# Designing a minibinder against a Vibrio Kdo kinase

The target was 3-deoxy-D-manno-octulosonic acid (Kdo) kinase from Vibrio, possibly just one domain of it.

Target sequence: MASWLMIVICFLAGKKTRSYQEFRLLNHLIAENVNVPRPIAAQAIKIGCFYRADLISEKITDAQDLVAILTKQPLSSAVYVKIGEEIAKMHRAGVDHTDLNIHNIMIDVDERVWIIDFDKCRYQAGQGWQKNNLARLKRSFYKEQKKRQIDWQEHDFSALLQGYYQNTQ

The site centred on two target strands, I40 to I47 and F50 to E58, flanked by a helix carrying Y20, E22 and F23 and a loop carrying D117 and D119. The 86-residue starting binder paired a strand of its own with each.

Starting design: EEEEEVSGKISDEVLKTLKKLKEEFEEEEEELEELLEELEELEVDFIMNEKAKDFSKTLRLLFRKDDKLPEDSPLYIKRRYYYLDQ

The predicted pose of the binder on its target:
Amino acid sequence: MASWLMIVICFLAGKKTRSYQEFRLLNHLIAENVNVPRPIAAQAIKIGCFYRADLISEKITDAQDLVAILTKQPLSSAVYVKIGEEIAKMHRAGVDHTDLNIHNIMIDVDERVWIIDFDKCRYQAGQGWQKNNLARLKRSFYKEQKKRQIDWQEHDFSALLQGYYQNTQ
Amino acid sequence: EEEEEVSGKISDEVLKTLKKLKEEFEEEEEELEELLEELEELEVDFIMNEKAKDFSKTLRLLFRKDDKLPEDSPLYIKRRYYYLDQ
Repeated sequence: MASWLMIVICFLAGKKTRSYQEFRLLNHLIAENVNVPRPIAAQAIKIGCFYRADLISEKITDAQDLVAILTKQPLSSAVYVKIGEEIAKMHRAGVDHTDLNIHNIMIDVDERVWIIDFDKCRYQAGQGWQKNNLARLKRSFYKEQKKRQIDWQEHDFSALLQGYYQNTQ
Repeated sequence: EEEEEVSGKISDEVLKTLKKLKEEFEEEEEELEELLEELEELEVDFIMNEKAKDFSKTLRLLFRKDDKLPEDSPLYIKRRYYYLDQ
């Protein structure tokens, strides 16, 4: 709490801009121990009938997204388990990542998993949406395989699901 | 949903908050008032956390001059455009 005192100034007639919403969502995820980029600042600037939303975050040091990795080499089953674990943490925090896909997962040199790109994310109650997130992610592996010939197999996603469900007690 | 409206003037509550935070941005009071006037003129919403003070020079340039971040910056900026209906 004390380490992220927020300053909020709003000129857009009380509307919550998407960069503001993403900023707050990322802070919530960090508080829930999900590995996401730390937000530093966000702004929204009116441009006619549109607004530009800027989100400024700390870079994830020495990390690559899954496509960049898998076009060069496969990942171990242990890393896929970690991917599943991180997604499960995000879902336990109540966050629905409606555009979850292979480009939104990064791995750093210590094999830590990071989830990025929360501009289409929201808090969500209930069931069913978690499986939709996972199904979309799986489809994105197939899409990238057609596009770039990434080095992955169906059993890699099974390892991801193992990680996702392993904390079911 | 919280709604705040600024009818061309900064509220007393916003000014009090900004004065309280001067120490964290390493800025003179005069520079902070200038930035606030500039933001009001641009019809900008912004939010930042306490850690923003560690990057105050970079953020000031981004907010006032719309500069690009250098490639070796420890920060990155994600920029999107939305229709103004929410």

All structures and binding outcomes here were computed, not measured. Substitutions always refer to the binder, and each mutant was made from, and compared with, the best design so far.

## 1. F63W/L75R/Y82A

F63W/L75R/Y82A greatly reduced predicted binding, and no reliable pose emerged. Binder F63 had packed on target Q43, binder L75 on target I56 and E58, and binder Y82 on target R18, Y51 and A53. Losing a ring or putting charge beside an isoleucine could each have hurt.

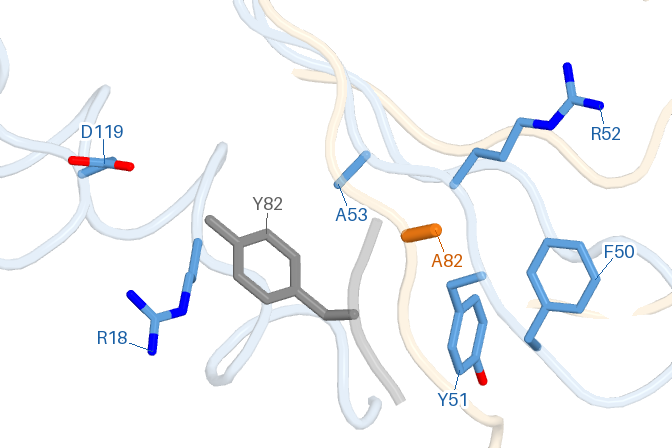
Y82A near target R18, Y51 and A53, with the old side chain gray, the new one orange and target residues blue. Each close-up shows one of several predicted models, with close polar atoms joined by dashes; only those that persist from model to model count as bonds in the text.

## 2. L42Q/L75S

With L42Q/L75S, the binder was much less likely to bind, by the model, and could not be placed confidently. Binder L42 had only grazed the target, so the likelier cause was that serine at 75 could not cover target I56 as leucine had.

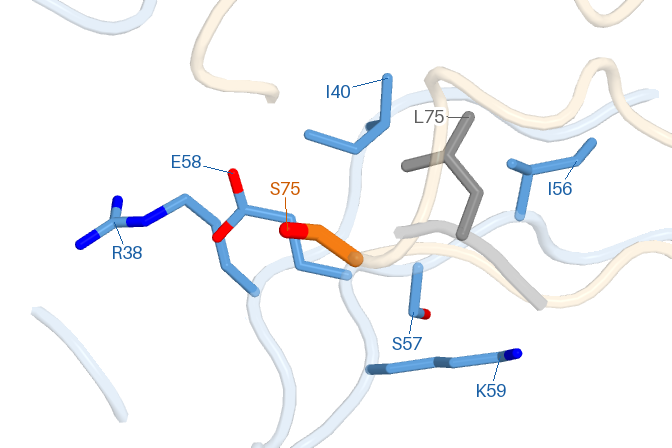
L75S laid onto the earlier pose, near target I56, S57 and E58.

## 3. D45Y/S73R/Y76F

D45Y/S73R/Y76F weakened the modelled interaction and left the pose uncertain. Binder D45 had hydrogen-bonded to the backbone of target F11 and L12, which a bulky tyrosine might not manage. Binder S73 and Y76 had bonded to target K59 and S57 through backbone atoms, which these substitutions preserve.

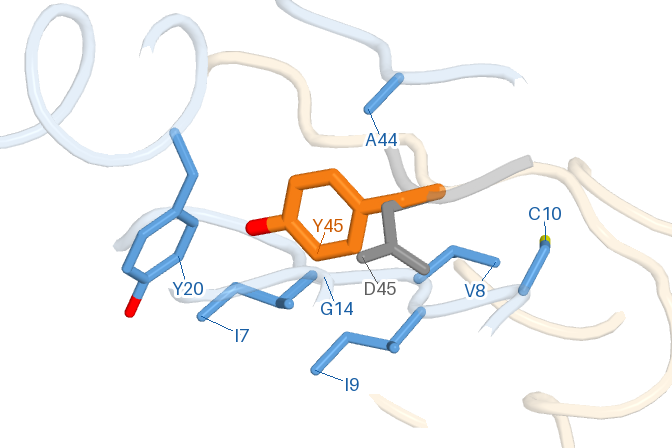
D45Y near target V8, C10, Y20 and A44.

## 4. L21K/E40Y/L42T

L21K/E40Y/L42T improved predicted binding and was carried forward. Binder L21 had packed on target I7 and binder E40 on target F11, while binder L42 had brushed target I45 and K46. None of the replacements touched the target consistently, although binder F63 gained packing on target A41. The contacts offered no clear explanation.

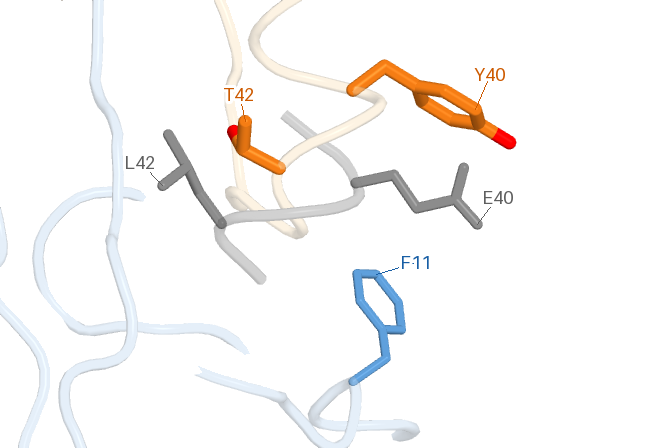
L42T and E40Y, with target F11.

## 5. P74V/Y82H

P74V/Y82H was predicted to destabilize the complex. Binder position 74 kept its backbone bond to target K59. Histidine at 82 still packed on target R18 and Y51 but lost A53, suggesting that the smaller ring filled this spot less well. Binder Y76 also lost packing on target S57 and E58.

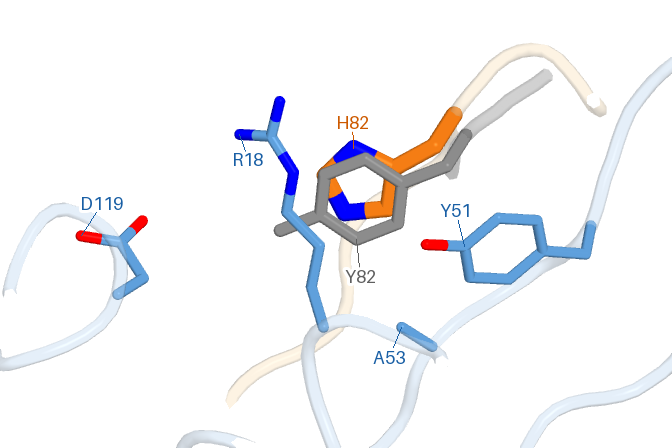
Y82H among target R18, Y51 and A53.

## 6. E43K/L62A/D85I

E43K/L62A/D85I left predicted binding essentially unchanged and was not kept. Binder K43 only skimmed the target around A44, position 62 stayed in light contact with target I56, and position 85 lost a faint touch on target K15. New backbone bonds from binder T42 and V44 brought no net benefit.

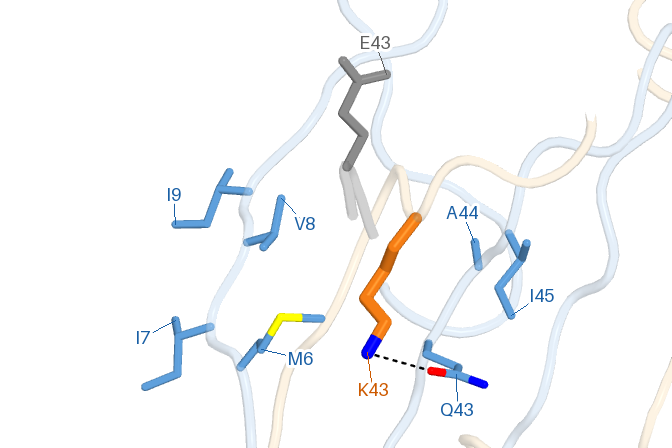
E43K near target V8, Q43, A44 and I45.

## 7. L59F/R79M

L59F/R79M made the modelled interaction much stronger and became the best design so far. Binder L59 had packed on target A41, whereas phenylalanine spanned target I40, A41 and I56, a hydrophobic patch suited to a broad ring. Binder R79 had formed a salt bridge with target D54 but sat close to the like charge of target R52. Methionine packed on both without that repulsion.

The pose also shifted, bringing binder I10 onto target I40 and separating binder K51 from the positive target R38. Either substitution, or both, could have driven the gain.

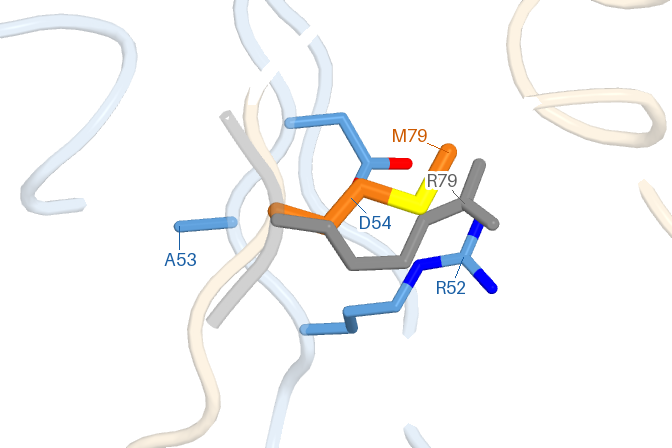
R79M beside target R52, A53 and D54.

## 8. F46L/F63M/Y82E

Predicted binding fell sharply with F46L/F63M/Y82E, and no dependable pose remained. The mutant removed rings that had packed on the target: binder F46 on Q43, binder F63 across both target strands, and binder Y82 on R18, Y51 and A53. Their separate costs could not be told apart.

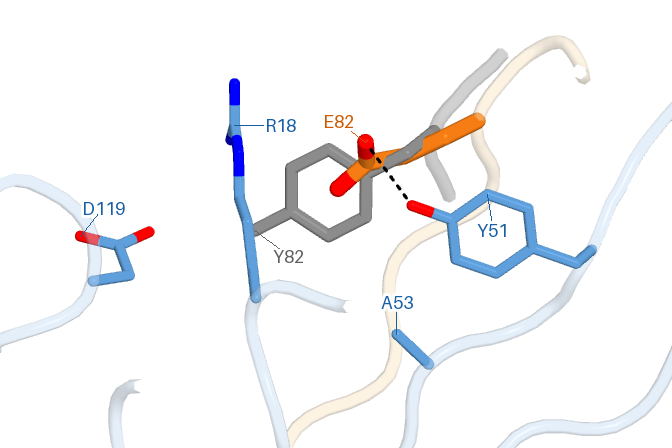
Y82E near target R18, Y51, A53 and D119.

## 9. F63N/Y83P

F63N/Y83P was predicted to destabilize the complex severely. Binder F63 had covered target A41 to Q43 and D54 to I56, but the small, polar asparagine only grazed target Q43 and I45. Proline at 83 still touched target F50 but lost C49, and may have distorted the binder's strand. The pose moved, returning binder K51 to the vicinity of target R38.

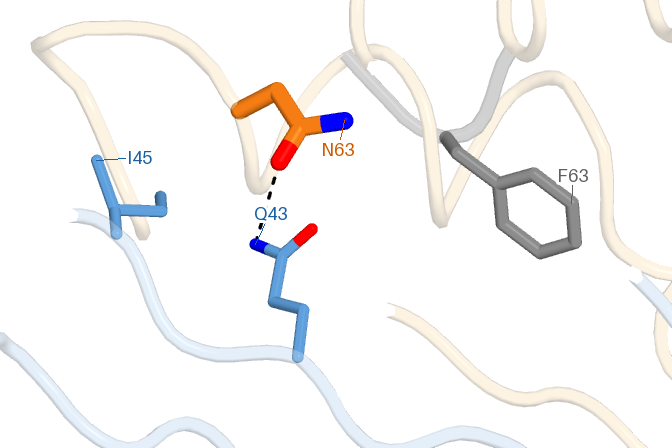
F63N near target Q43 and I45, with the old binder laid onto the new pose.

## 10. R60Q/Y82E

The model rated R60Q/Y82E far less likely to bind and found no convincing pose. Binder R60 had hardly contacted target Q43, so suspicion fell on position 82. Glutamate there lacked tyrosine's packing surface and may have been repelled by target D119.

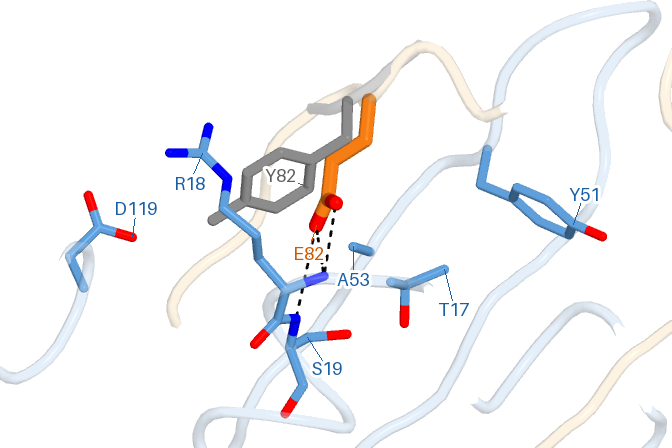
Y82E with target R18, Y51, A53 and D119.

## 11. E3D/Y76T/Y82E

E3D/Y76T/Y82E caused a large drop in predicted binding, with no trustworthy pose. Binder E3 had made no lasting contact, and binder Y76 had paired with target S57 through its backbone. The result again fitted a need for tyrosine at 82, though position 76 may have contributed.

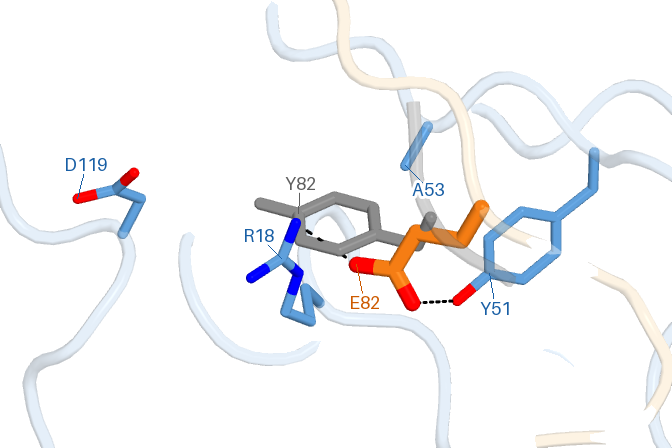
Y82E beside target R18, Y51 and A53.

## 12. E2I/V44L/I47L

After E2I/V44L/I47L, the modelled interaction was far weaker and the pose unresolved. Binder E2 had no stable contact, but binder V44 and I47 had paired with target A44 and A42, and binder I47 had packed on target Y20 and F23. Valine and isoleucine favor strands more than leucine does, so these conservative-looking substitutions may have disturbed both pairing and fit.

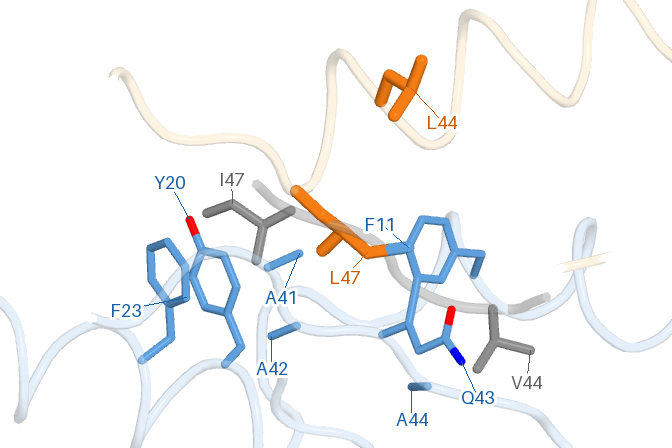
I47L and V44L near target Y20, F23, A42 and A44.

## 13. P74S/Y76S

P74S/Y76S reduced predicted binding substantially. Binder positions 74 and 76 kept their backbone bonds to target K59 and S57, so local contacts did not explain it. The serines may have loosened the binder's own structure, and farther away, binder T42 lost its backbone bond to target K46.

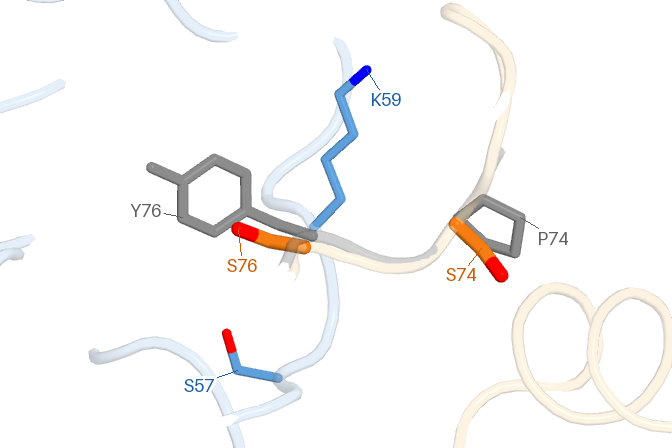
Y76S and P74S beside target S57 and K59.

## 14. F46M/Y76N

For F46M/Y76N, the model predicted a much less stable complex. Binder M46 still packed on target Q43, and binder N76 still paired with target S57. However, binder V44 lost its backbone bond to target A44, and binder D45 its hydrogen bonds to target T17. The lost rings may have been supporting the binder's strands.

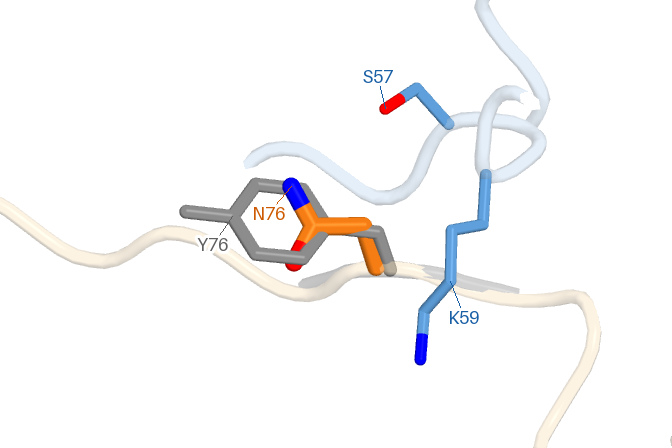
Y76N beside target S57 and K59.

## 15. E5T/K78R

E5T/K78R made the binder more likely to bind, by the model, and was carried forward. Binder K78 had formed a salt bridge with target E22, and arginine's broader charged group reached target D117 as well. Position 5 made no steady contact either way, but neighbouring binder E4 gained a hydrogen bond to target Y20 and a salt bridge with target R24. Both substitutions may therefore have helped.

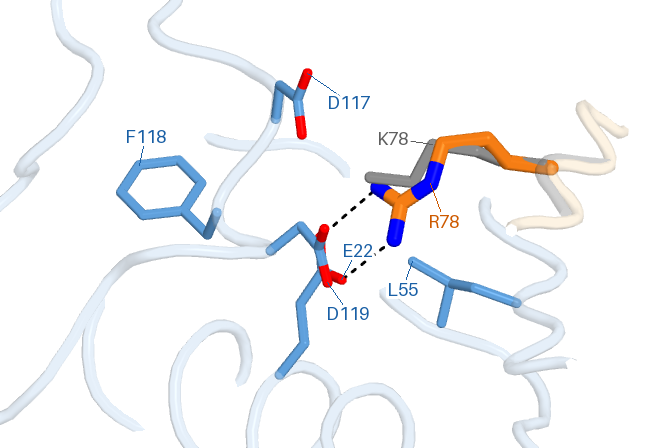
R78 from K78R near target E22, D117 and D119.

## 16. I10M/D45F/Y83V

With I10M/D45F/Y83V, the modelled interaction became much weaker. Binder position 10 moved from target I40 to I9, while position 83 stayed on target F50. Phenylalanine at 45 packed widely, including on target M6, V8 and F11, but gave up aspartate's hydrogen bonds to target T17. The pose shifted and binder E4 lost its contacts, so the added packing apparently did not compensate.

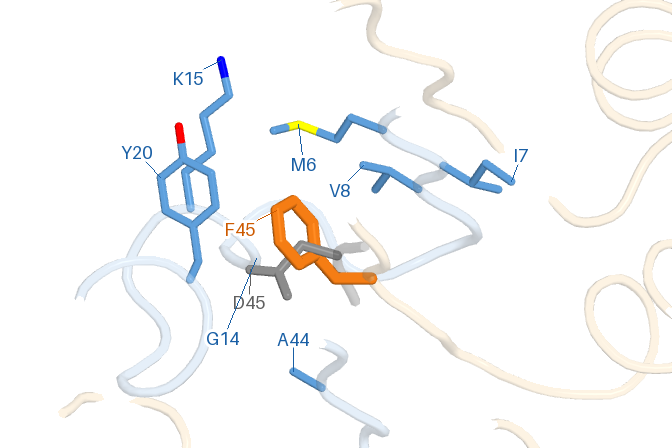
D45F among target M6, V8, K15 and Y20.

## What this target wants

The best design overall was mutant 15, carrying E5T/L21K/E40Y/L42T/L59F/K78R/R79M. It had a confidently modelled interface and much better predicted binding than the start.

Final design: EEEETVSGKISDEVLKTLKKKKEEFEEEEEELEELLEELYETEVDFIMNEKAKDFSKTFRLLFRKDDKLPEDSPLYIRMRYYYLDQ

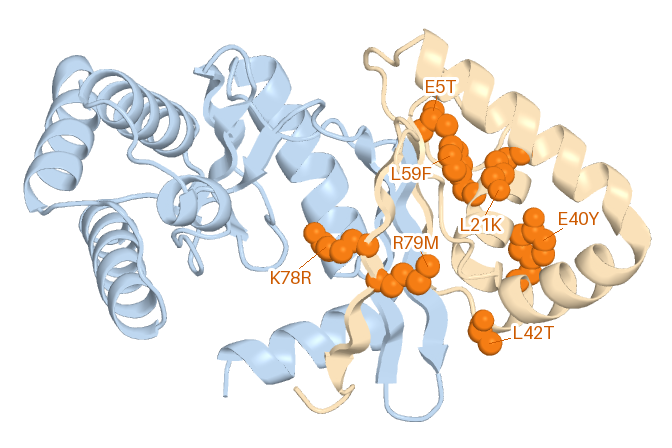
The final complex, with the target pale blue, the binder pale orange and side chains that differ from the start as orange spheres.

The predictions favored a binder that paired with both target strands and covered the hydrophobic surface between them. That meant phenylalanine at binder positions 59 and 63, nonpolar L75 and I77 against target I56, branched V44 and I47 in the first strand, and tyrosine at 82 against target R18, Y51 and A53.

They also favored charge matched to its surroundings: binder R78 and R80 toward the acidic target E22, D117 and D119, binder E4 toward target R24, and neutral methionine at 79 beside target R52. At binder position 45, a small hydrogen-bonding aspartate fared better than aromatic rings.

The predictions argued against shrinking the rings at binder positions 63 and 82, replacing Y76, making L75 polar, or putting proline in a pairing strand. Since no substitution was tested alone, each of these preferences remains an inference.